The target is RelE, a bacterial toxin from a toxin–antitoxin addiction module. Its binding site spans a strand, neighboring loops and a helical face that mixes hydrophobic and charged side chains.

Target sequence: MPRFKKRGLEFLGSSLKDLKALPMKVKRQVGFDLDMVQGGEVPTSAKKMKGISGVVELIELYNKDTYRAVYVTNIGDLVYVLHCFKKKSKSGIKTPKEDIDLIRQRLRLARELSKKKETTP

Starting binder, 88 residues: MLTIEELLAEYIRVRGLDAVLFRIELMPPDGDAGLTYSSRKAQEEADRLSLSEQVSVALSRFDSLSPESQADAREALREGAARRRARQ

Folding the sequences together gives this model.
């Protein structure tokens, strides 16, 4: 094993802008968790996203609200952050369709970006 | 108690300049429209710098933050260092 192997971190679309708009304590905690993920660890806040293979969400509670940061690690040697958002409605268990659609779109983008890097001379 | 310069150096040594810059740049709630983070690009620039130069880059970014964001960034860096020591 290399002494310390760390994956690169790439934010797709507006995901970094969206993360920066979240409350400071959420941003700080997500930053810690993403650092763990870059090092190959699984944060306690991480949960596999049902219905989308390979996609993981970080779930952060703050001030009675739930925030999500969604990423994938099984595409190339990067951590791709796909989407960051506040989950609406405490009565809603499922992720809204709009957020799911965006996650799937950016998952496809991550795969395309990884393929371009493999074919670059 | 480590100074900010010592915290930056410790973090850069273990995680790289890209990780430190990410932590620092995340703290302001907005303001840099069009900011697109790429840890690969940040690390490529760091490969051309000595540790002392990397600390200077990180410190310049830290000093540009509001006092509130500086406090948040310092705490984030302190927590990260403590968590790494606990894992050794």
């Amino acid at each position: 094993m290399p002494r310390f192997k760390k994956r690169g971190l790439e934010f797709l679309g507006s995901s970094l802008k969206d993360l920066k708009a979240l409350p400071m304590k959420v941003k700080r905690q997500v930053g810690f968790d993403l650092d763990m993920v870059q090092g190959g660890e699984v944060p306690t806040s991480a949960k596999k996203m049902k219905g989308i293979s390979g996609v993981v969400e970080l779930i952060e509670l703050y001030n009675k609200d739930t925030y999500r940061a969604v990423y994938v690690t099984n595409i190339g040697d990067l951590v791709y952050v796909l989407h960051c958002f506040k989950k609406k409605s405490k009565s809603g268990i499922k992720t809204p369709k709009e957020d799911i659609d965006l996650i799937r779109q950016r998952l496809r983008l991550a795969r395309e970006l990884s393929k371009k890097k493999e074919t670059t001379p | 108690m480590l100074t900010i310069e010592e915290l930056l150096a410790e973090y850069i040594r273990v995680r790289g300049l890209d990780a430190v810059l990410f932590r620092i740049e995340l703290m302001p709630p907005d303001g840099d429209a069009g900011l697109t983070y790429s840890s690969r690009k940040a690390q490529e620039e760091a490969d051309r710098l000595s540790l002392s130069e990397q600390v200077s880059v990180a410190l310049s970014r830290f000093d540009s933050l509001s006092p509130e964001s500086q406090a948040d960034a310092r705490e984030a860096l302190r927590e990260g260092a403590a968590r790494r020591r606990a894992r050794q």

All structures and binding effects here are computed estimates, untested by experiment. Each round mutates the parent sequence, the best binder so far. Target residues are labeled as such; all others belong to the binder.

## Round 1: S56A, A76V

S56 in helix 4 has no steady target contact, while A76 in helix 5 rests on target R28. The binder bearing S56A and A76V is predicted to stick about as well as the parent, which stays. Position 56 remains uninvolved, and valine, though larger, still packs only on target R28.

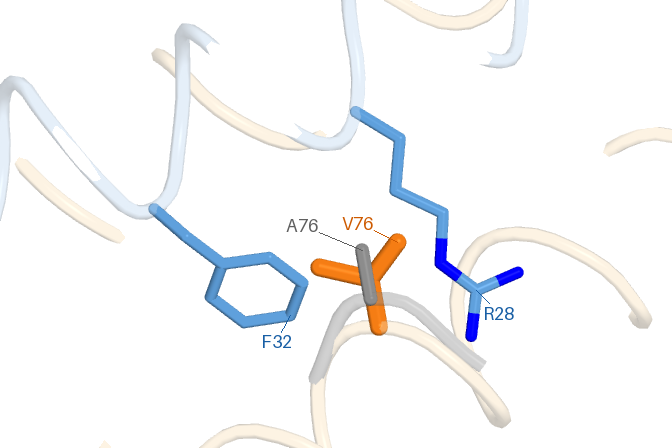
A76V beside target R28 and F32, with the old side chain gray, the new one orange and target residues blue. Each close-up shows one of several predicted models, with close polar atoms joined by dashes; a bond that most other predictions lack is treated as absent in the text.

## Round 2: R13E, R23Y, A33E

R23 in helix 2 forms a salt bridge with target D35 and a hydrogen bond to the target G31 backbone. R13 and A33 make no lasting contact. The variant's predicted grip is looser than before, and the parent stays. No reliable pose emerges, so the lost salt bridge and the added negative charge are only suspects.

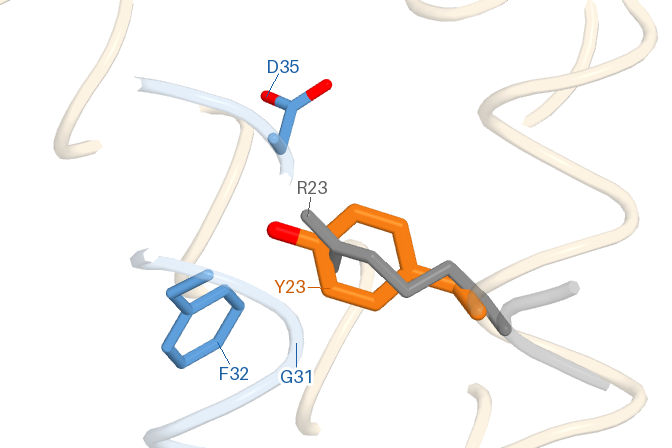
R23Y with target G31, F32 and D35.

## Round 3: R23Y, A33E

The same substitutions at the bridging R23 and the loop residue A33 now come without R13E. The pair is predicted to destabilize the complex and is dropped. The pose is again uncertain. R13E is therefore not needed for the loss, but the other mutations remain unseparated.

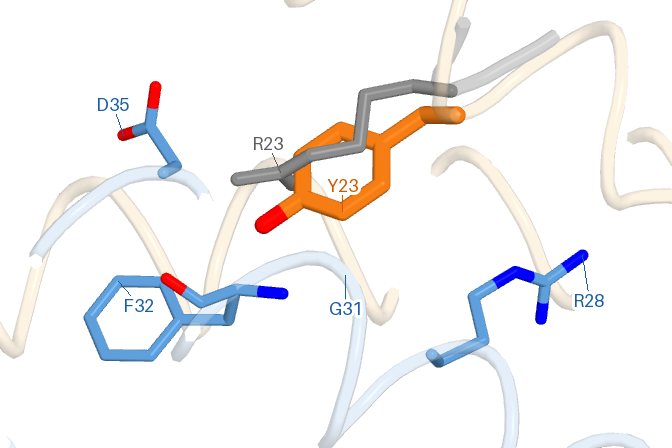
R23Y with target R28, G31, F32 and D35.

## Round 4: P29S, E75D, A76V

Loop residue P29 grazes target K20, A21 and K27. In helix 5, E75 brushes target R28 and A76 packs against it. This binder is predicted to stick far better and becomes the parent.

V76 now reaches target F32 as well as R28, while S29 and D75 remain peripheral. Branched valine suits an aromatic neighbor, but it brought no gain in round 1, so its value may depend on the accompanying mutations.

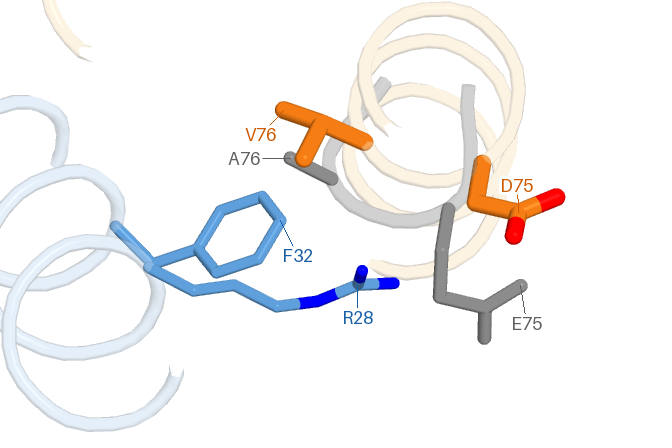
A76V and E75D near target R28 and F32.

## Round 5: E25L, S39M, R84L

E25 in helix 2 holds target K20 through a salt bridge and a backbone hydrogen bond. S39 in helix 3 lies against target G8 and L9, bonding to the latter's backbone. R84 has no steady contact in this parent. The modeled grip is much looser, and the variant is discarded. With no dependable pose, one can only suggest that the hydrophobic replacements sacrifice useful polar bonds.

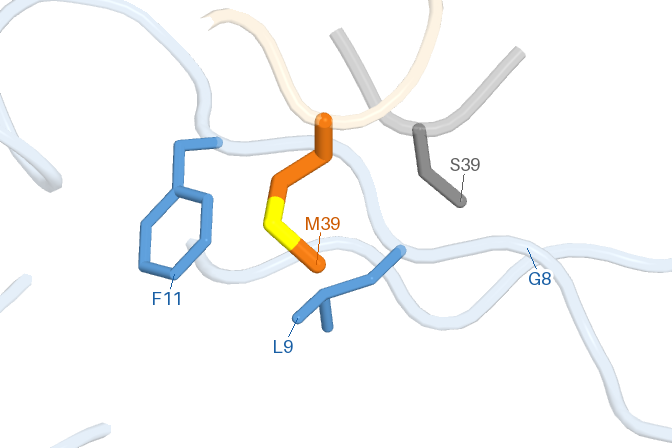
S39M beside target G8, L9 and F11.

## Round 6: R23Y, P28A

R23 now packs on target G31 and F32 and bonds to the target R28 backbone. Loop residue P28 only skims target M24 and K27. Together, R23Y and P28A are predicted to stabilize the complex, and both are kept.

Y23 packs on target F32, A28 makes a backbone hydrogen bond to target K20, and M27 gains packing on target K27. Aromatic contact and a loop freed from proline could both help. R23Y also appeared in rounds 2 and 3, so its companions or the changed parent evidently matter.

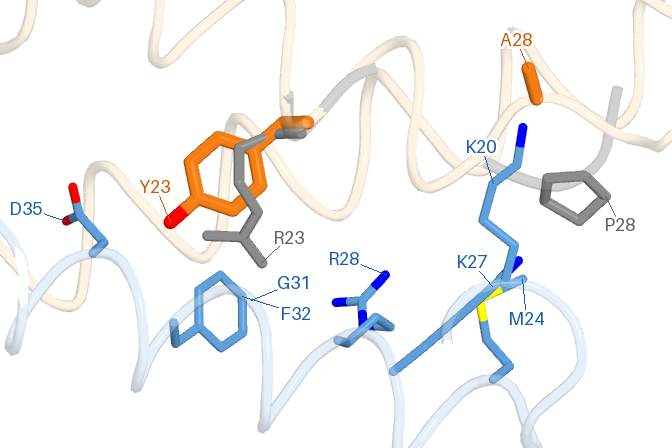
R23Y and P28A amid target K20, M24, K27, R28, G31, F32 and D35.

## Round 7: R15Y, F22H

R15 in helix 1 forms a salt bridge with target D35 and a backbone hydrogen bond to target K6. F22 in helix 2 covers target L9, F11 and G31. The binder bearing these mutations is expected to stick far worse, so the parent stands. Its pose is unresolved, but tyrosine cannot replace arginine's charge, and polar histidine probably suits the hydrophobic patch poorly.

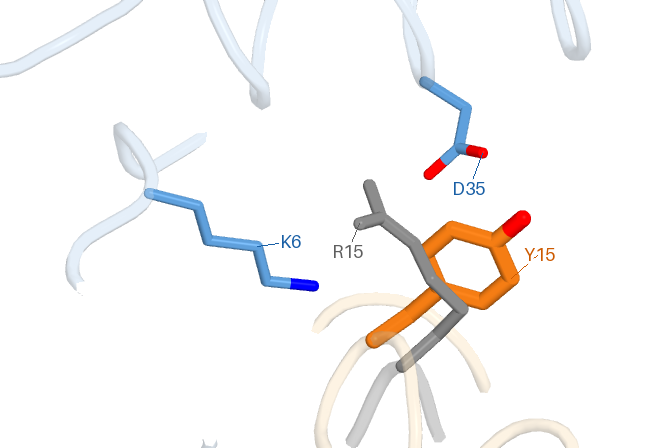
R15Y near target K6 and D35, with the variant laid onto the earlier design's pose.

## Round 8: A28P, V76A

These reversions affect A28, whose backbone bonds to target K20, and V76, which touches target R28 and F32. The predicted grip is much looser, and neither is kept. Proline loses the hydrogen bond and alanine falls short of target F32. This supports the pair A28 and V76 without dividing the credit.

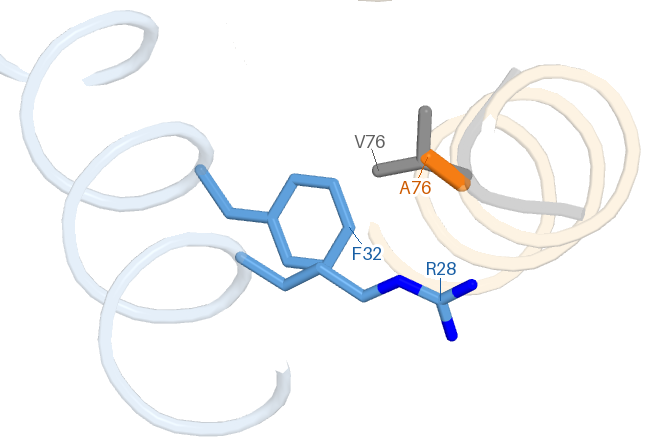
V76A beside target R28 and F32.

## Round 9: A9R, S56A

Neither A9 in helix 1 nor S56 in helix 4 steadily touches the target. The pair is predicted to stabilize the complex, and both join the parent sequence. The new residues also stay off the interface, although R15 gains a hydrogen bond to target Q38. Direct contacts do not explain the gain; an effect through the binder's fold or charge is possible.

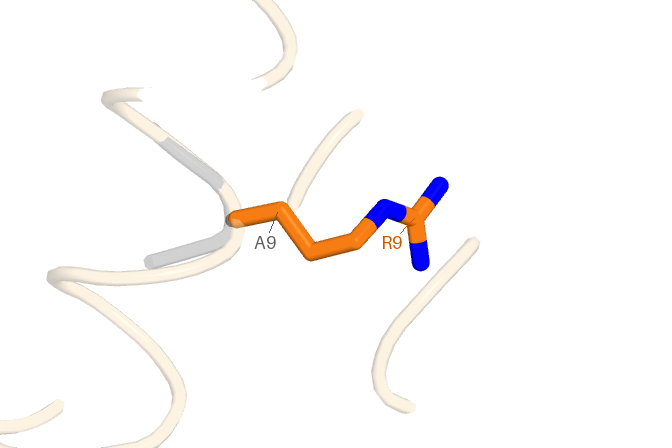
A9R, with no target residue close enough to be drawn.

## Round 10: E25Y, G31D

E25 bonds to target K20 through the backbone, and the binder's loop residue G31 has no stable contact. This binder is predicted to stick far worse and is set aside. Y25 packs on target L16 and K20, but the backbone bond disappears, as do R15's contacts with target K6 and Q38. D31 stays unengaged, though replacing a flexible glycine may strain the loop.

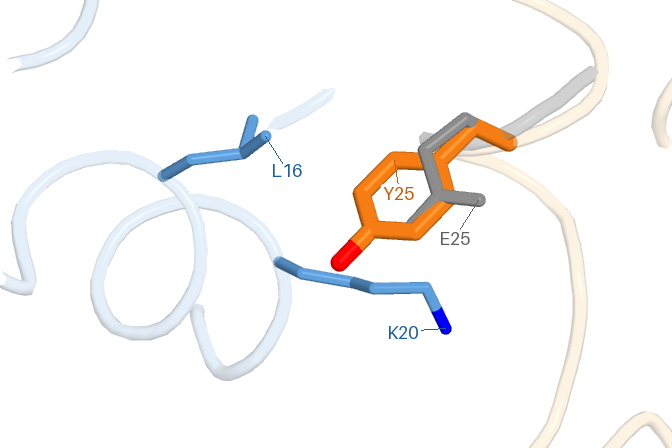
E25Y beside target L16 and K20.

## Round 11: E25D, D72N

E25 again starts bonded to target K20, while D72 in helix 5 rests on target M24. The variant's computed grip is looser, so the parent is unchanged. D25 and N72 preserve those contacts, leaving the decline unexplained. Aspartate's lower helix propensity or the lost charge at 72 might contribute.

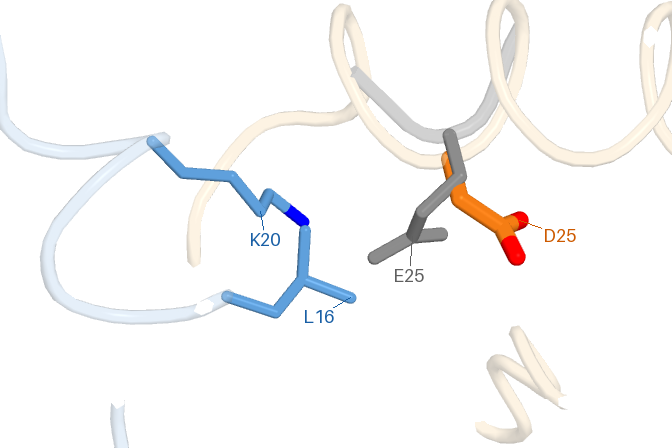
E25D near target L16 and K20.

## Round 12: Y23Q, G80L, R83Y

Y23 packs on target G31 and F32. In helix 5, G80 barely reaches target F32, while R83 packs on it and bonds to target Q29. The mutations are predicted to destabilize the complex greatly and are dropped.

L80 contacts target F32 and D35, and Y83 contacts target F32, M36 and E41. However, Q23 trades its packing for a bond to the target G31 backbone, V76 loses target F32, and the bond to target Q29 goes. The added bulk may displace a better arrangement.

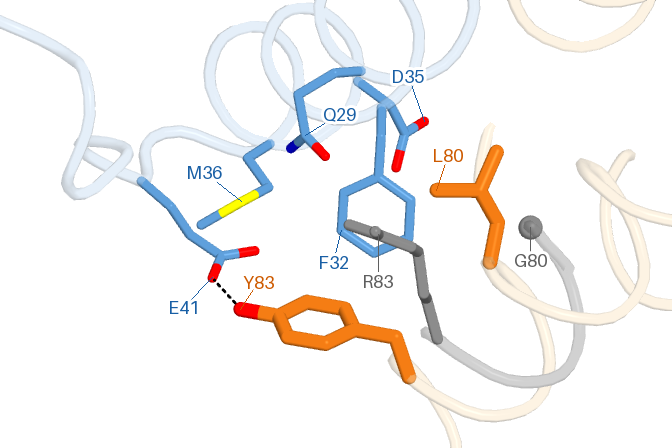
R83Y and G80L with target Q29, F32, D35, M36 and E41.

## Round 13: E25D, L35N, R87E

E25 bonds to target K20, which loop residue L35 just brushes. R87 in helix 5 forms salt bridges with target D35 and E41 and packs on target M36. This binder is expected to stick far worse, and the parent remains. D25 keeps its bond and N35 stays marginal, but E87 loses the bridges and puts negative charge beside target E41. Repulsion is a likely contributor.

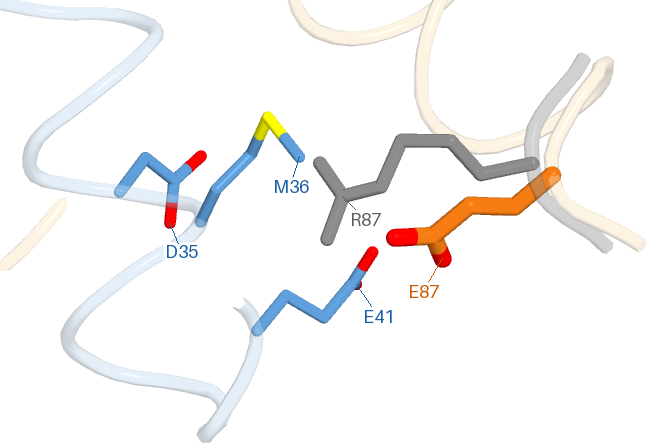
R87E near target D35, M36 and E41.

## Round 14: F22L, E25M, M27G

All lie in helix 2: F22 covers target L9, F11 and G31, E25 bonds to target K20, and M27 lies across target M24, K27 and R28. The predicted grip is much looser, and the variant is discarded. L22 loses target G31, M25 swaps the bond for packing on target L16 and K20, and G27 scarcely reaches target M24. The smaller side chains probably leave this face underfilled.

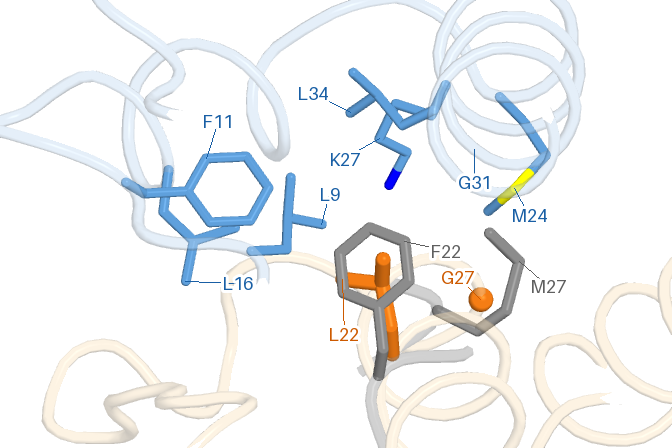
F22L and M27G with target L9, F11, L16, M24, K27, G31 and L34.

## Round 15: F22L, L35M, R87L

F22 fills the patch around target L9 and F11, L35 skims target K20, and R87 bridges target D35 and E41. The combination is predicted to destabilize the complex greatly and is not kept. L22 retains only target F11, while M35 and L87 make no steady contact. Reduced packing and lost charge pairing could each account for it.

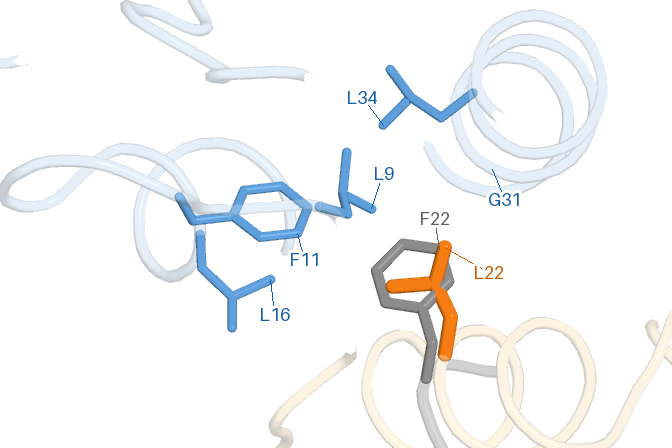
F22L with target L9, F11, L16, G31 and L34.

## Round 16: M27I, D32R, E79M

M27 spans target M24, K27 and R28, and loop residue D32 has no regular contact. E79 in helix 5 forms a salt bridge with target R28 and packs on target F32. This binder is predicted to stick far worse, so the parent stays. No trustworthy pose emerges. Methionine cannot supply the salt bridge, and branched isoleucine may fit less readily than flexible M27.

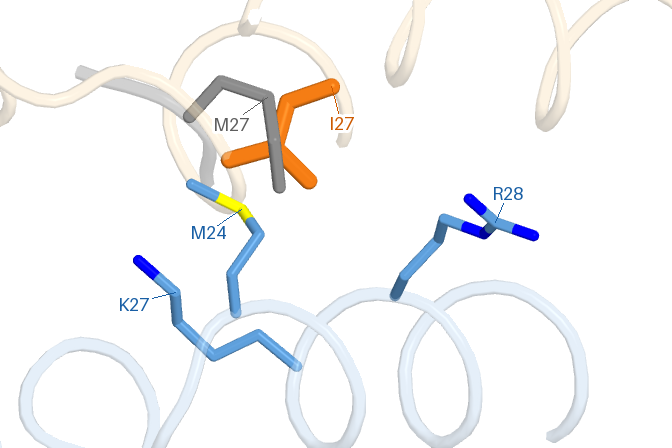
M27I beside target M24, K27 and R28.

## What the target wants

The best design comes from round 9 and carries A9R, R23Y, P28A, P29S, S56A, E75D and A76V. It is predicted to bind far better than the start, with a confidently modeled interface.

Final sequence: MLTIEELLREYIRVRGLDAVLFYIELMASDGDAGLTYSSRKAQEEADRLSLSEQVAVALSRFDSLSPESQADARDVLREGAARRRARQ

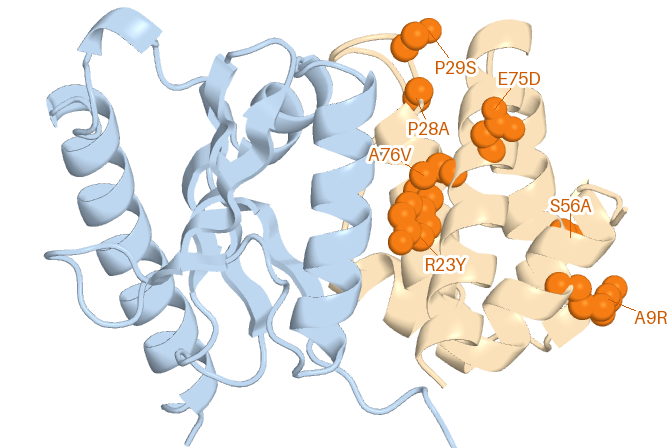
The final complex, with the target pale blue, the binder pale orange and side chains that differ from the start as orange spheres.

The predictions favor a hydrophobic center built from helices 2 and 5: aromatic F22 on target L9 and F11, Y23 and V76 on target F32, and long aliphatic L26 and M27 on target L19, M24 and K27.

Around it, they favor complementary charges: R15, R84 and R87 facing target D35, with R87 also reaching target E41; D18 facing target K6; and E79 facing target R28. Hydrogen bonds join E25 to target K20, small polar S39 to target L9, and R83 to target Q29.

Since mutations came in groups, these preferences are inferences. The modeled results argue against shrinking 22, 27 or 76, restoring proline at 28, replacing E25, crowding 80 and 83, or removing the positive charge at 15 or 87.